Designing a minibinder against FabR

The binder covers a broad, largely hydrophobic surface formed by several helices of FabR, a bacterial HTH-type transcriptional repressor, with charged residues around the rim. The starting design has 63 residues in two helices: the first lies along the nonpolar middle, and the second reaches the charged edge. Everything said here about binding rests on scoring predicted structures, so both contacts and outcomes are computed rather than measured.

Target: FYRHFAELDELGLALVDEGGVALRQLMRQARKRIARNGSAISTSVDTFMEYLGNNSNLFRLMLRESTGVSKPFRTAIKAEIDHFVTELAADLARIADEENRPLSDSKLVADAMVTLVFNQGAEALDATPPEKEALKDKLKTELRMILVGSRTIARHKR

Starting binder: MSDDEILFVIFYYISYMLFPAFLFLAPGGGSPEEARRRARRFSREFRKELREELKELRKERKR

In silico complex, binder last:
């Protein structure tokens, strides 16, 4: 086995442990801000960008091709990501149905939003502060358009 | 429709997605099967926490 693979495993575990604590704290803060201020899109995007800034090494490793990672390992990672997108889609469909406002194609909604957020997150890592603000505004608009579009299509389905 | 819950869930999942990939980068003594079992356990705990946070969001929105 490669030495680099073993060293990467150790680094990855440390980042997962540290990032998990930070994530839970940030998500609790986001929940409280949403409850007080009511701007869920703005709060969610701002909180996620803060999370990326605090965990940029982990995010860079995830978003960029890793040298030395074997094909079976890459396949396993992809399978776990696909599993989470499927779980996300199921939760979105359930929440939308509970509110009597179904989404059209919750799997496509989940795929589209995950893709947009990861892509914008990658751009934000290398962005200047003004560029980062523009990326946040763009992302907020795109996410709104996807939600409104999905709900509109579902409502007018024949 | 409340966008609050949908967006909170979306960003909770997106942020969490970073960790399953790195559980396969975890200790060099473990097999892929052991890494997968750890990832599944972590995912179950994550979903429990998400459900609790979503309940709290709903409660706090009632004022």
């Amino acid at each position: 086995f490669y030495r680099h693979f073993a060293e990467l495993d150790e680094l990855g575990l440390a980042l997962v442990d540290e990032g998990g604590v930070a994530l839970r704290q940030l998500m609790r803060q986001a929940r409280k801000r949403i409850a007080r201020n009511g701007s869920a899109i703005s709060t969610s995007v701002d909180t996620f960008m803060e999370y990326l800034g605090n965990n940029s090494n982990l995010f860079r490793l995830m978003l960029r091709e890793s040298t030395g990672v074997s094909k079976p390992f890459r396949t396993a990672i992809k399978a776990e990501i696909d599993h989470f997108v499927t779980e996300l889609a199921a939760d979105l469909a359930r929440i939308a149905d509970e509110e009597n406002r179904p989404l059209s194609d919750s799997k496509l909604v989940a795929d589209a939003m995950v893709t947009l957020v990861f892509n914008q997150g990658a751009e934000a890592l290398d962005a200047t502060p003004p560029e980062k603000e523009a990326l946040k505004d763009k992302l907020k608009t795109e996410l709104r358009m996807i939600l409104v579009g999905s709900r509109t299509i579902a409502r007018h389905k024949r | 429709m409340s966008d609050d819950e949908i967006l909170f869930v979306i960003f909770y999942y997106i942020s969490y997605m970073l960790f399953p990939a790195f559980l396969f980068l975890a200790p060099g003594g473990g097999s892929p099967e052991e890494a997968r079992r750890r990832a599944r356990r972590f995912s179950r705990e994550f979903r429990k926490e998400l459900r609790e946070e979503l309940k709290e969001l709903r409660k706090e929105r009632k004022r």

Each variant is built on and compared with the reference, meaning the leading design at that point, initially the starting binder. Swaps are always in the binder, and the residues they contact belong to the target.

The first variant combines Y12F, L18Y and E53M and is inferior by the score. It yields no reliable bound model, so the new contacts are unknown. Originally, binder Tyr12 touches Met27, binder Leu18 nestles among Tyr51, Leu58, Phe59 and Met62, and binder Glu53 pairs with Arg28 and Arg31. Crowding that pocket or losing the salt bridges could each be responsible.

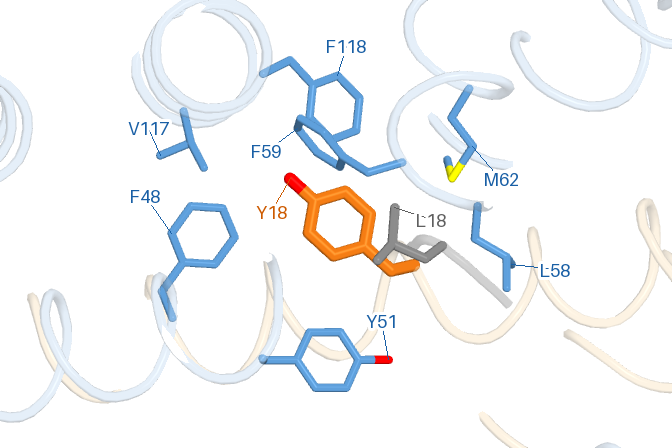
L18Y beside target Tyr51, Leu58, Phe59 and Met62, with the old side chain gray, the new one orange and target residues blue. Throughout, dashed lines are the polar contacts of just the one model drawn; the text goes by what most predictions agree on, which may be fewer bonds.

R47K with E60F also scores as inferior. Lysine keeps the salt bridge to Glu87, though with less packing than arginine. Phenylalanine still touches Ala35 but cannot replace the glutamate's salt bridge to Arg31, which may be the greater cost.

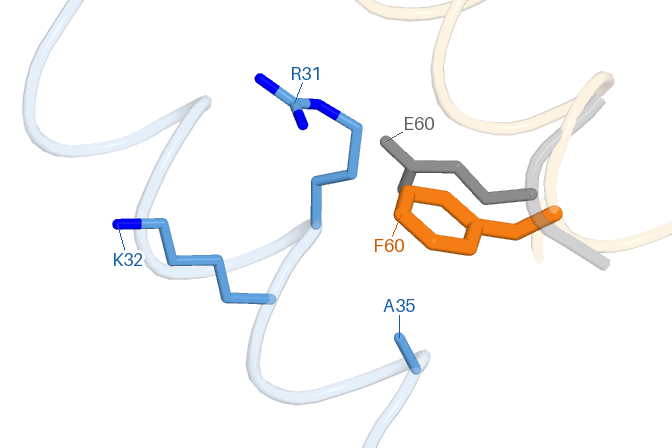
E60F with target Arg31, Lys32 and Ala35.

F8Y, E49Q and L50I together give an inferior score. Tyrosine retains the contacts with Met27 and Arg31 and adds a hydrogen bond to the Met27 backbone. Glutamine trades a salt bridge to Arg24 for a hydrogen bond, and position 50 loses its faint contact with Asp91. The lost charge pair is a plausible cause, but is not tested alone.

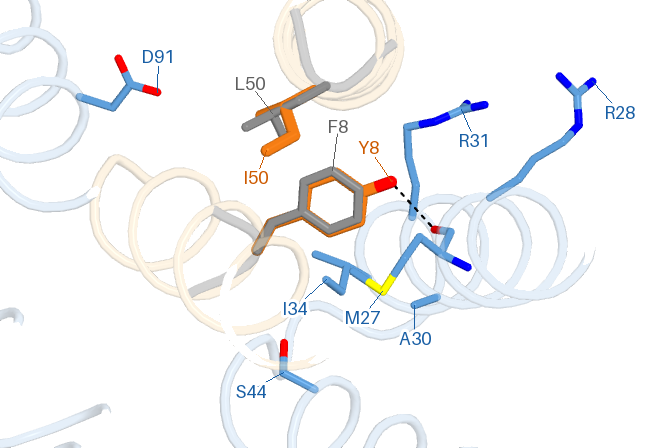
F8Y and L50I with target Met27, Arg31 and Asp91.

The pair S15M and Y16A is superior by the score and becomes the reference. Serine reaches only Leu23 and Tyr51, while the longer, flexible methionine adds Met27, Thr47 and Phe48, plus a backbone hydrogen bond to Tyr51. Position 16 gives up Leu23 and, as alanine, touches Phe84. Better filling of a nonpolar hollow probably helps, although the smaller neighbor may contribute too.

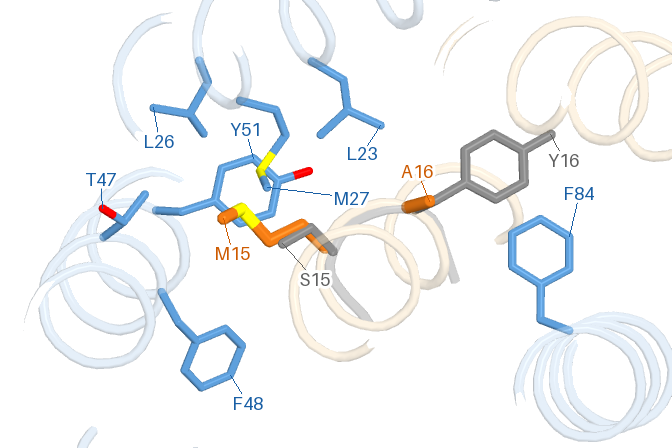
S15M and Y16A among target Leu23, Met27, Thr47, Phe48, Tyr51 and Phe84.

L7F, made alone, proves superior and is carried forward. Leucine contacts Ala40, Ile41 and Leu147. Phenylalanine lets go of Ala40, keeps the other two and reaches Leu143 and Arg144, suggesting that the broader ring covers this patch more fully.

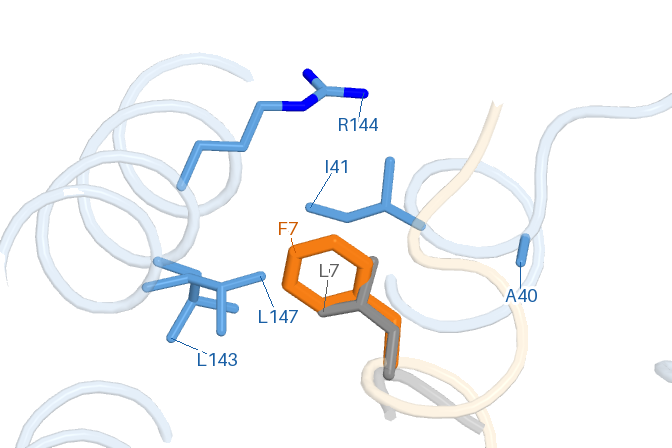
L7F with target Ala40, Ile41, Leu143, Arg144 and Leu147.

E34M leaves the score essentially unchanged and is not kept. Neither side chain makes lasting contact with FabR.

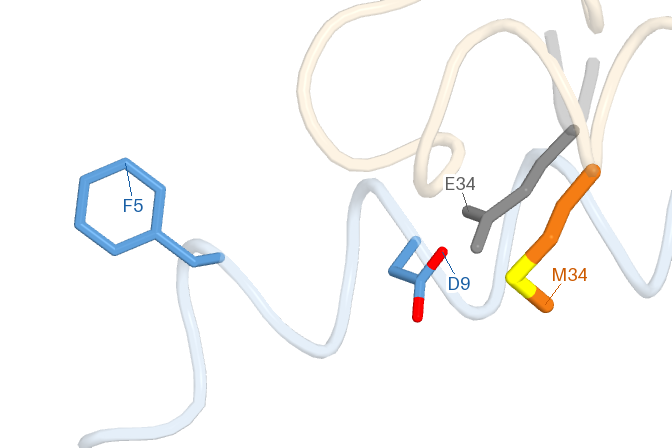
E34M with target Phe5 and Asp9.

Next come F11L, L18K and E60D, and the result is inferior. Leucine at 11 picks up Met27 and Thr47 but loses Val45, Val117 and Leu143, which the ring reaches. Lysine at 18 hydrogen-bonds to Tyr51 but loses Phe59 and brings a charge into greasy surroundings. Aspartate preserves the Arg31 salt bridge and the Ala35 contact, so the first two swaps are the likelier culprits.

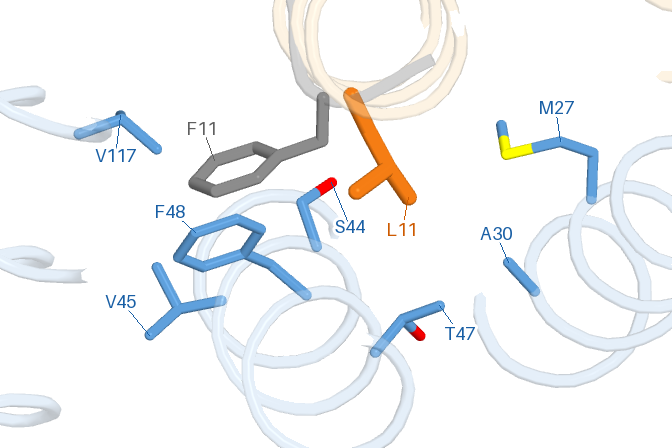
F11L with target Met27, Ser44, Val45, Thr47, Phe48 and Val117.

With I10T and F19N, the score is about level, and the reference stays. Threonine keeps Met113 and exchanges Leu92 for Leu88. Phenylalanine at 19 only grazes the target in the reference, and asparagine hydrogen-bonds to the Gly19 backbone, which may offset the lost ring.

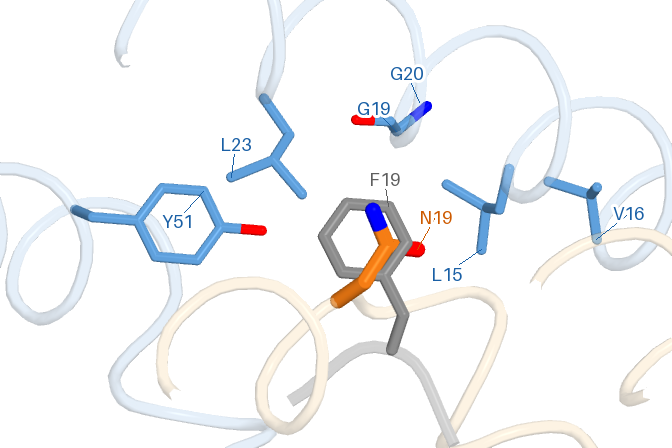
F19N with target Val16, Gly19, Gly20, Leu23 and Tyr51.

R37E makes no real difference to the score and is dropped. The charge is reversed, but neither residue has a persistent partner on the target.

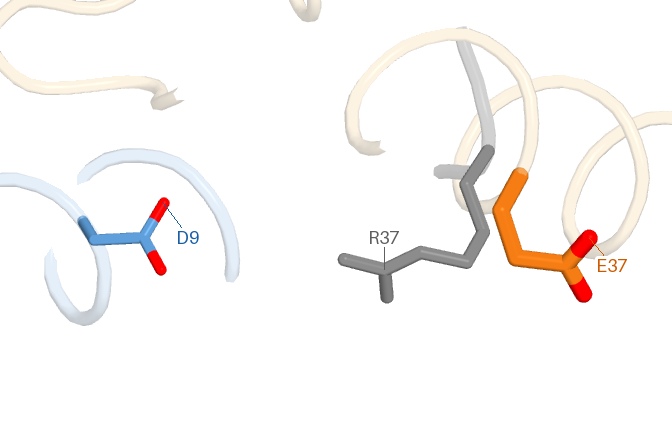
R37E with target Asp9.

I10T returns alongside G30S and S43R, and this superior variant becomes the reference. Threonine again moves from Leu92 to Leu88, and loop position 30 loses a glancing contact with Phe73. Serine at 43 touches only Phe84, whereas arginine lies along His83 and Phe84 and forms a salt bridge with Glu80, a pairing that binder Arg40 gives up. Combining packing with charge pairing makes S43R an attractive explanation, though it is not isolated.

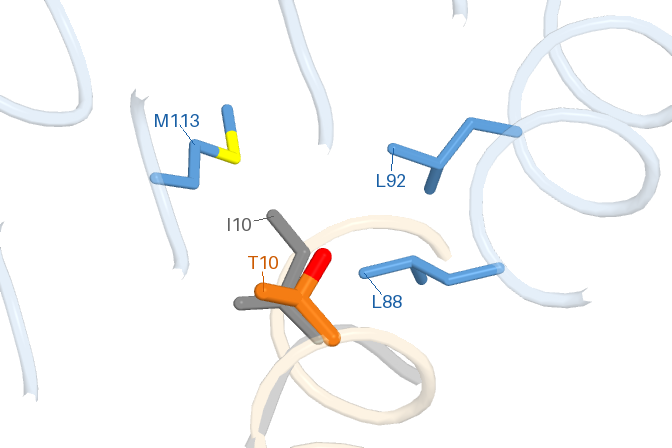
I10T with target Leu88, Leu92 and Met113.

F7L, P32I and E56N come out roughly even by the score and are not adopted. Leucine loses Leu143, isoleucine gains Pro72 and Phe73 where proline had no partner, and asparagine touches Arg31 as glutamate did. Since phenylalanine at 7 helped on its own, gains elsewhere may be masking its removal.

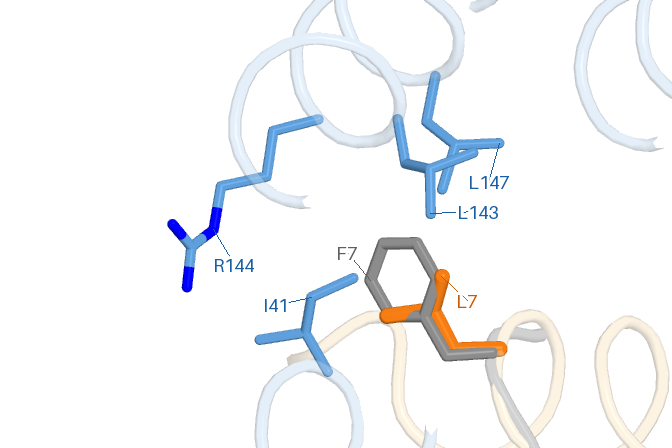
F7L with target Ile41, Leu143, Arg144 and Leu147.

The score marks A21I, P27N and F42L as inferior. Isoleucine presses against Met62, Ile77 and Ile81, where alanine only brushed the first two. Asparagine loosens the loop's contact with Asp9, and position 42 leaves Phe84 for Val16. Binder Ala16 also loses Phe84, so the extra contacts at 21 may come at the expense of fit nearby.

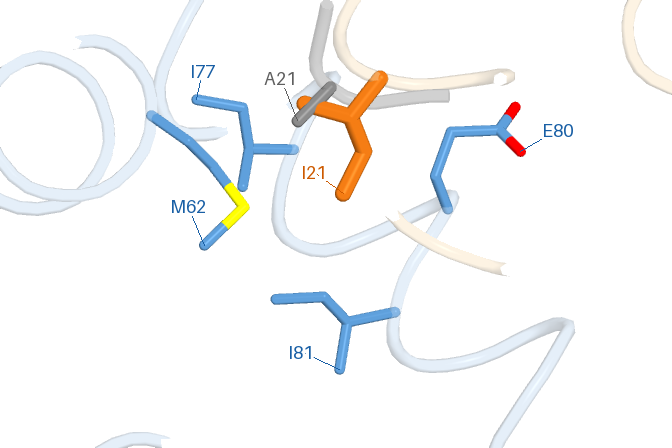
A21I with target Met62, Ile77, Glu80 and Ile81.

R36I scores on a par with the reference, which stands. Arginine has no stable contact here, and isoleucine merely skims Glu80, an unpromising partner for a nonpolar group.

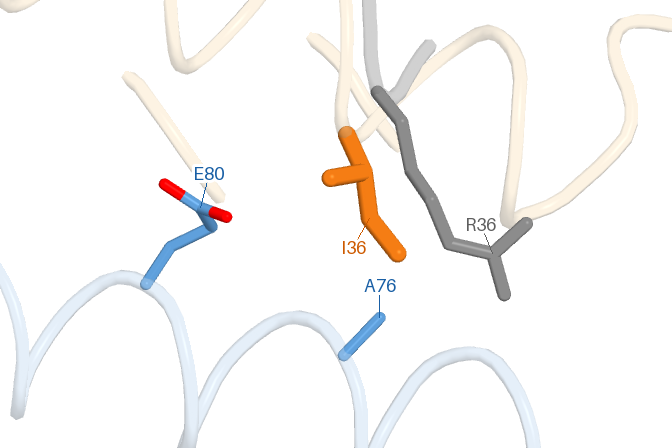
R36I with target Ala76 and Glu80.

Pairing L25I with F42L produces an inferior design by the score. The β-branched isoleucine keeps Leu61 but exchanges Val69 and Ile77 for Phe73. Position 42 again moves from Phe84 to Val16. Both variants containing F42L fare worse, which casts suspicion on losing that aromatic contact without proving it.

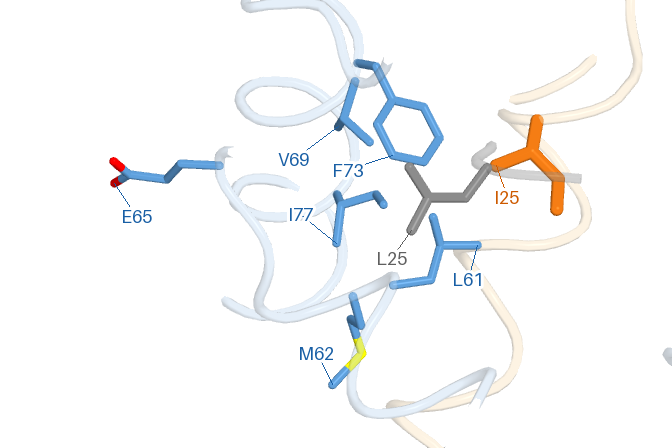
L25I with target Leu61, Val69, Phe73 and Ile77.

F22W, F46R and E56I are likewise inferior. Tryptophan keeps Leu58 but loses Gly12, perhaps because the larger ring fits poorly. Arginine at 46 touches Gly20 in place of the phenylalanine's hydrophobic partners, Leu23 and Phe84. Isoleucine still contacts Arg31, but without a complementary charge. Any of the three could contribute.

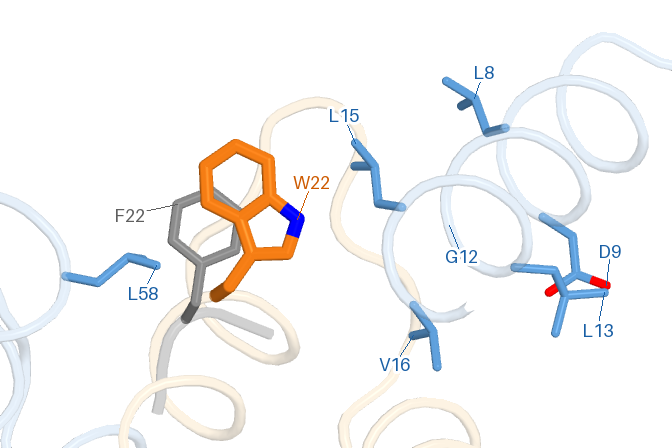
F22W with target Gly12, Val16 and Leu58.

P27N by itself leaves the score about where it was and is not retained. The contact with Asp9 again weakens, apparently at little cost, which points toward A21I, F42L or the combination in the earlier triple swap.

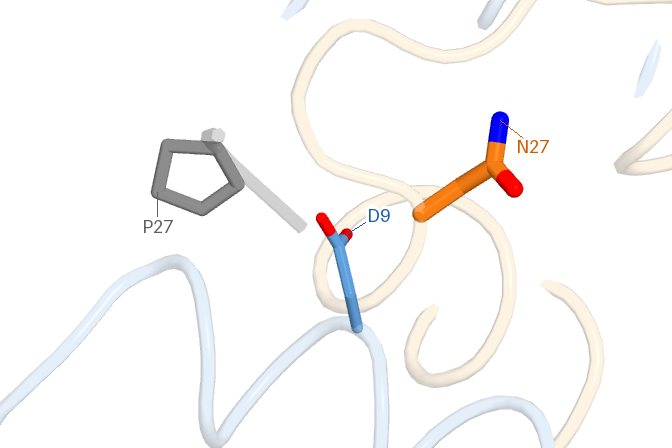
P27N with target Asp9, the old binder laid onto the new pose.

The best design overall carries L7F, I10T, S15M, Y16A, G30S and S43R. It is far superior to the start by the score, and its interface is predicted with confidence.

Final binder: MSDDEIFFVTFYYIMAMLFPAFLFLAPGGSSPEEARRRARRFRREFRKELREELKELRKERKR

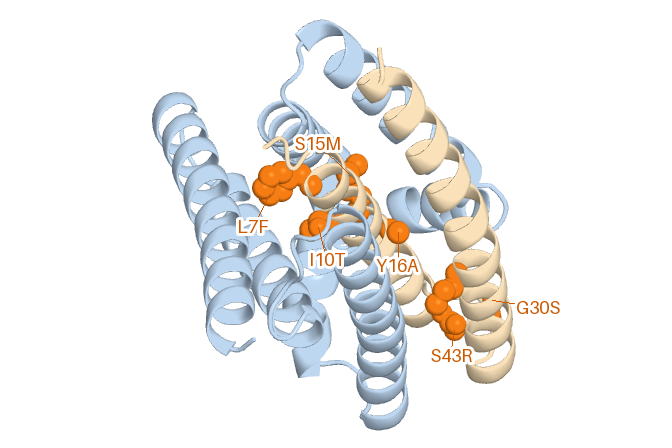
The final complex, with the target pale blue, the binder pale orange and the side chains that differ from the start as orange spheres.

The predictions favor a first helix that fills FabR's nonpolar surface with well-fitting side chains. That means phenylalanine at binder position 7 against Ile41, Leu143 and Leu147, the one gain shown by a single swap, and methionine at 15 against Leu23, Met27, Phe48 and Tyr51, paired with alanine at 16. They also favor keeping the binder's Phe11, Leu18, Phe22 and Leu25, although these were only changed in combinations. Binder Ile14 and Met17 cover Val114 and Phe118 but were never varied.

On the second helix, the favored pattern is aromatic rings at 42 and 46 against Phe84, arginines at 43 and 47 facing Glu80 and Glu87, and acidic residues at 49, 53 and 60 near Arg24, Arg28 and Arg31. The models suggest avoiding charged or bulky polar groups at 18, smaller replacements for the interface phenylalanines, and neutral substitutes for the rim's salt bridges. The swaps tried at 27, 34, 36 and 37 make little difference to predicted binding.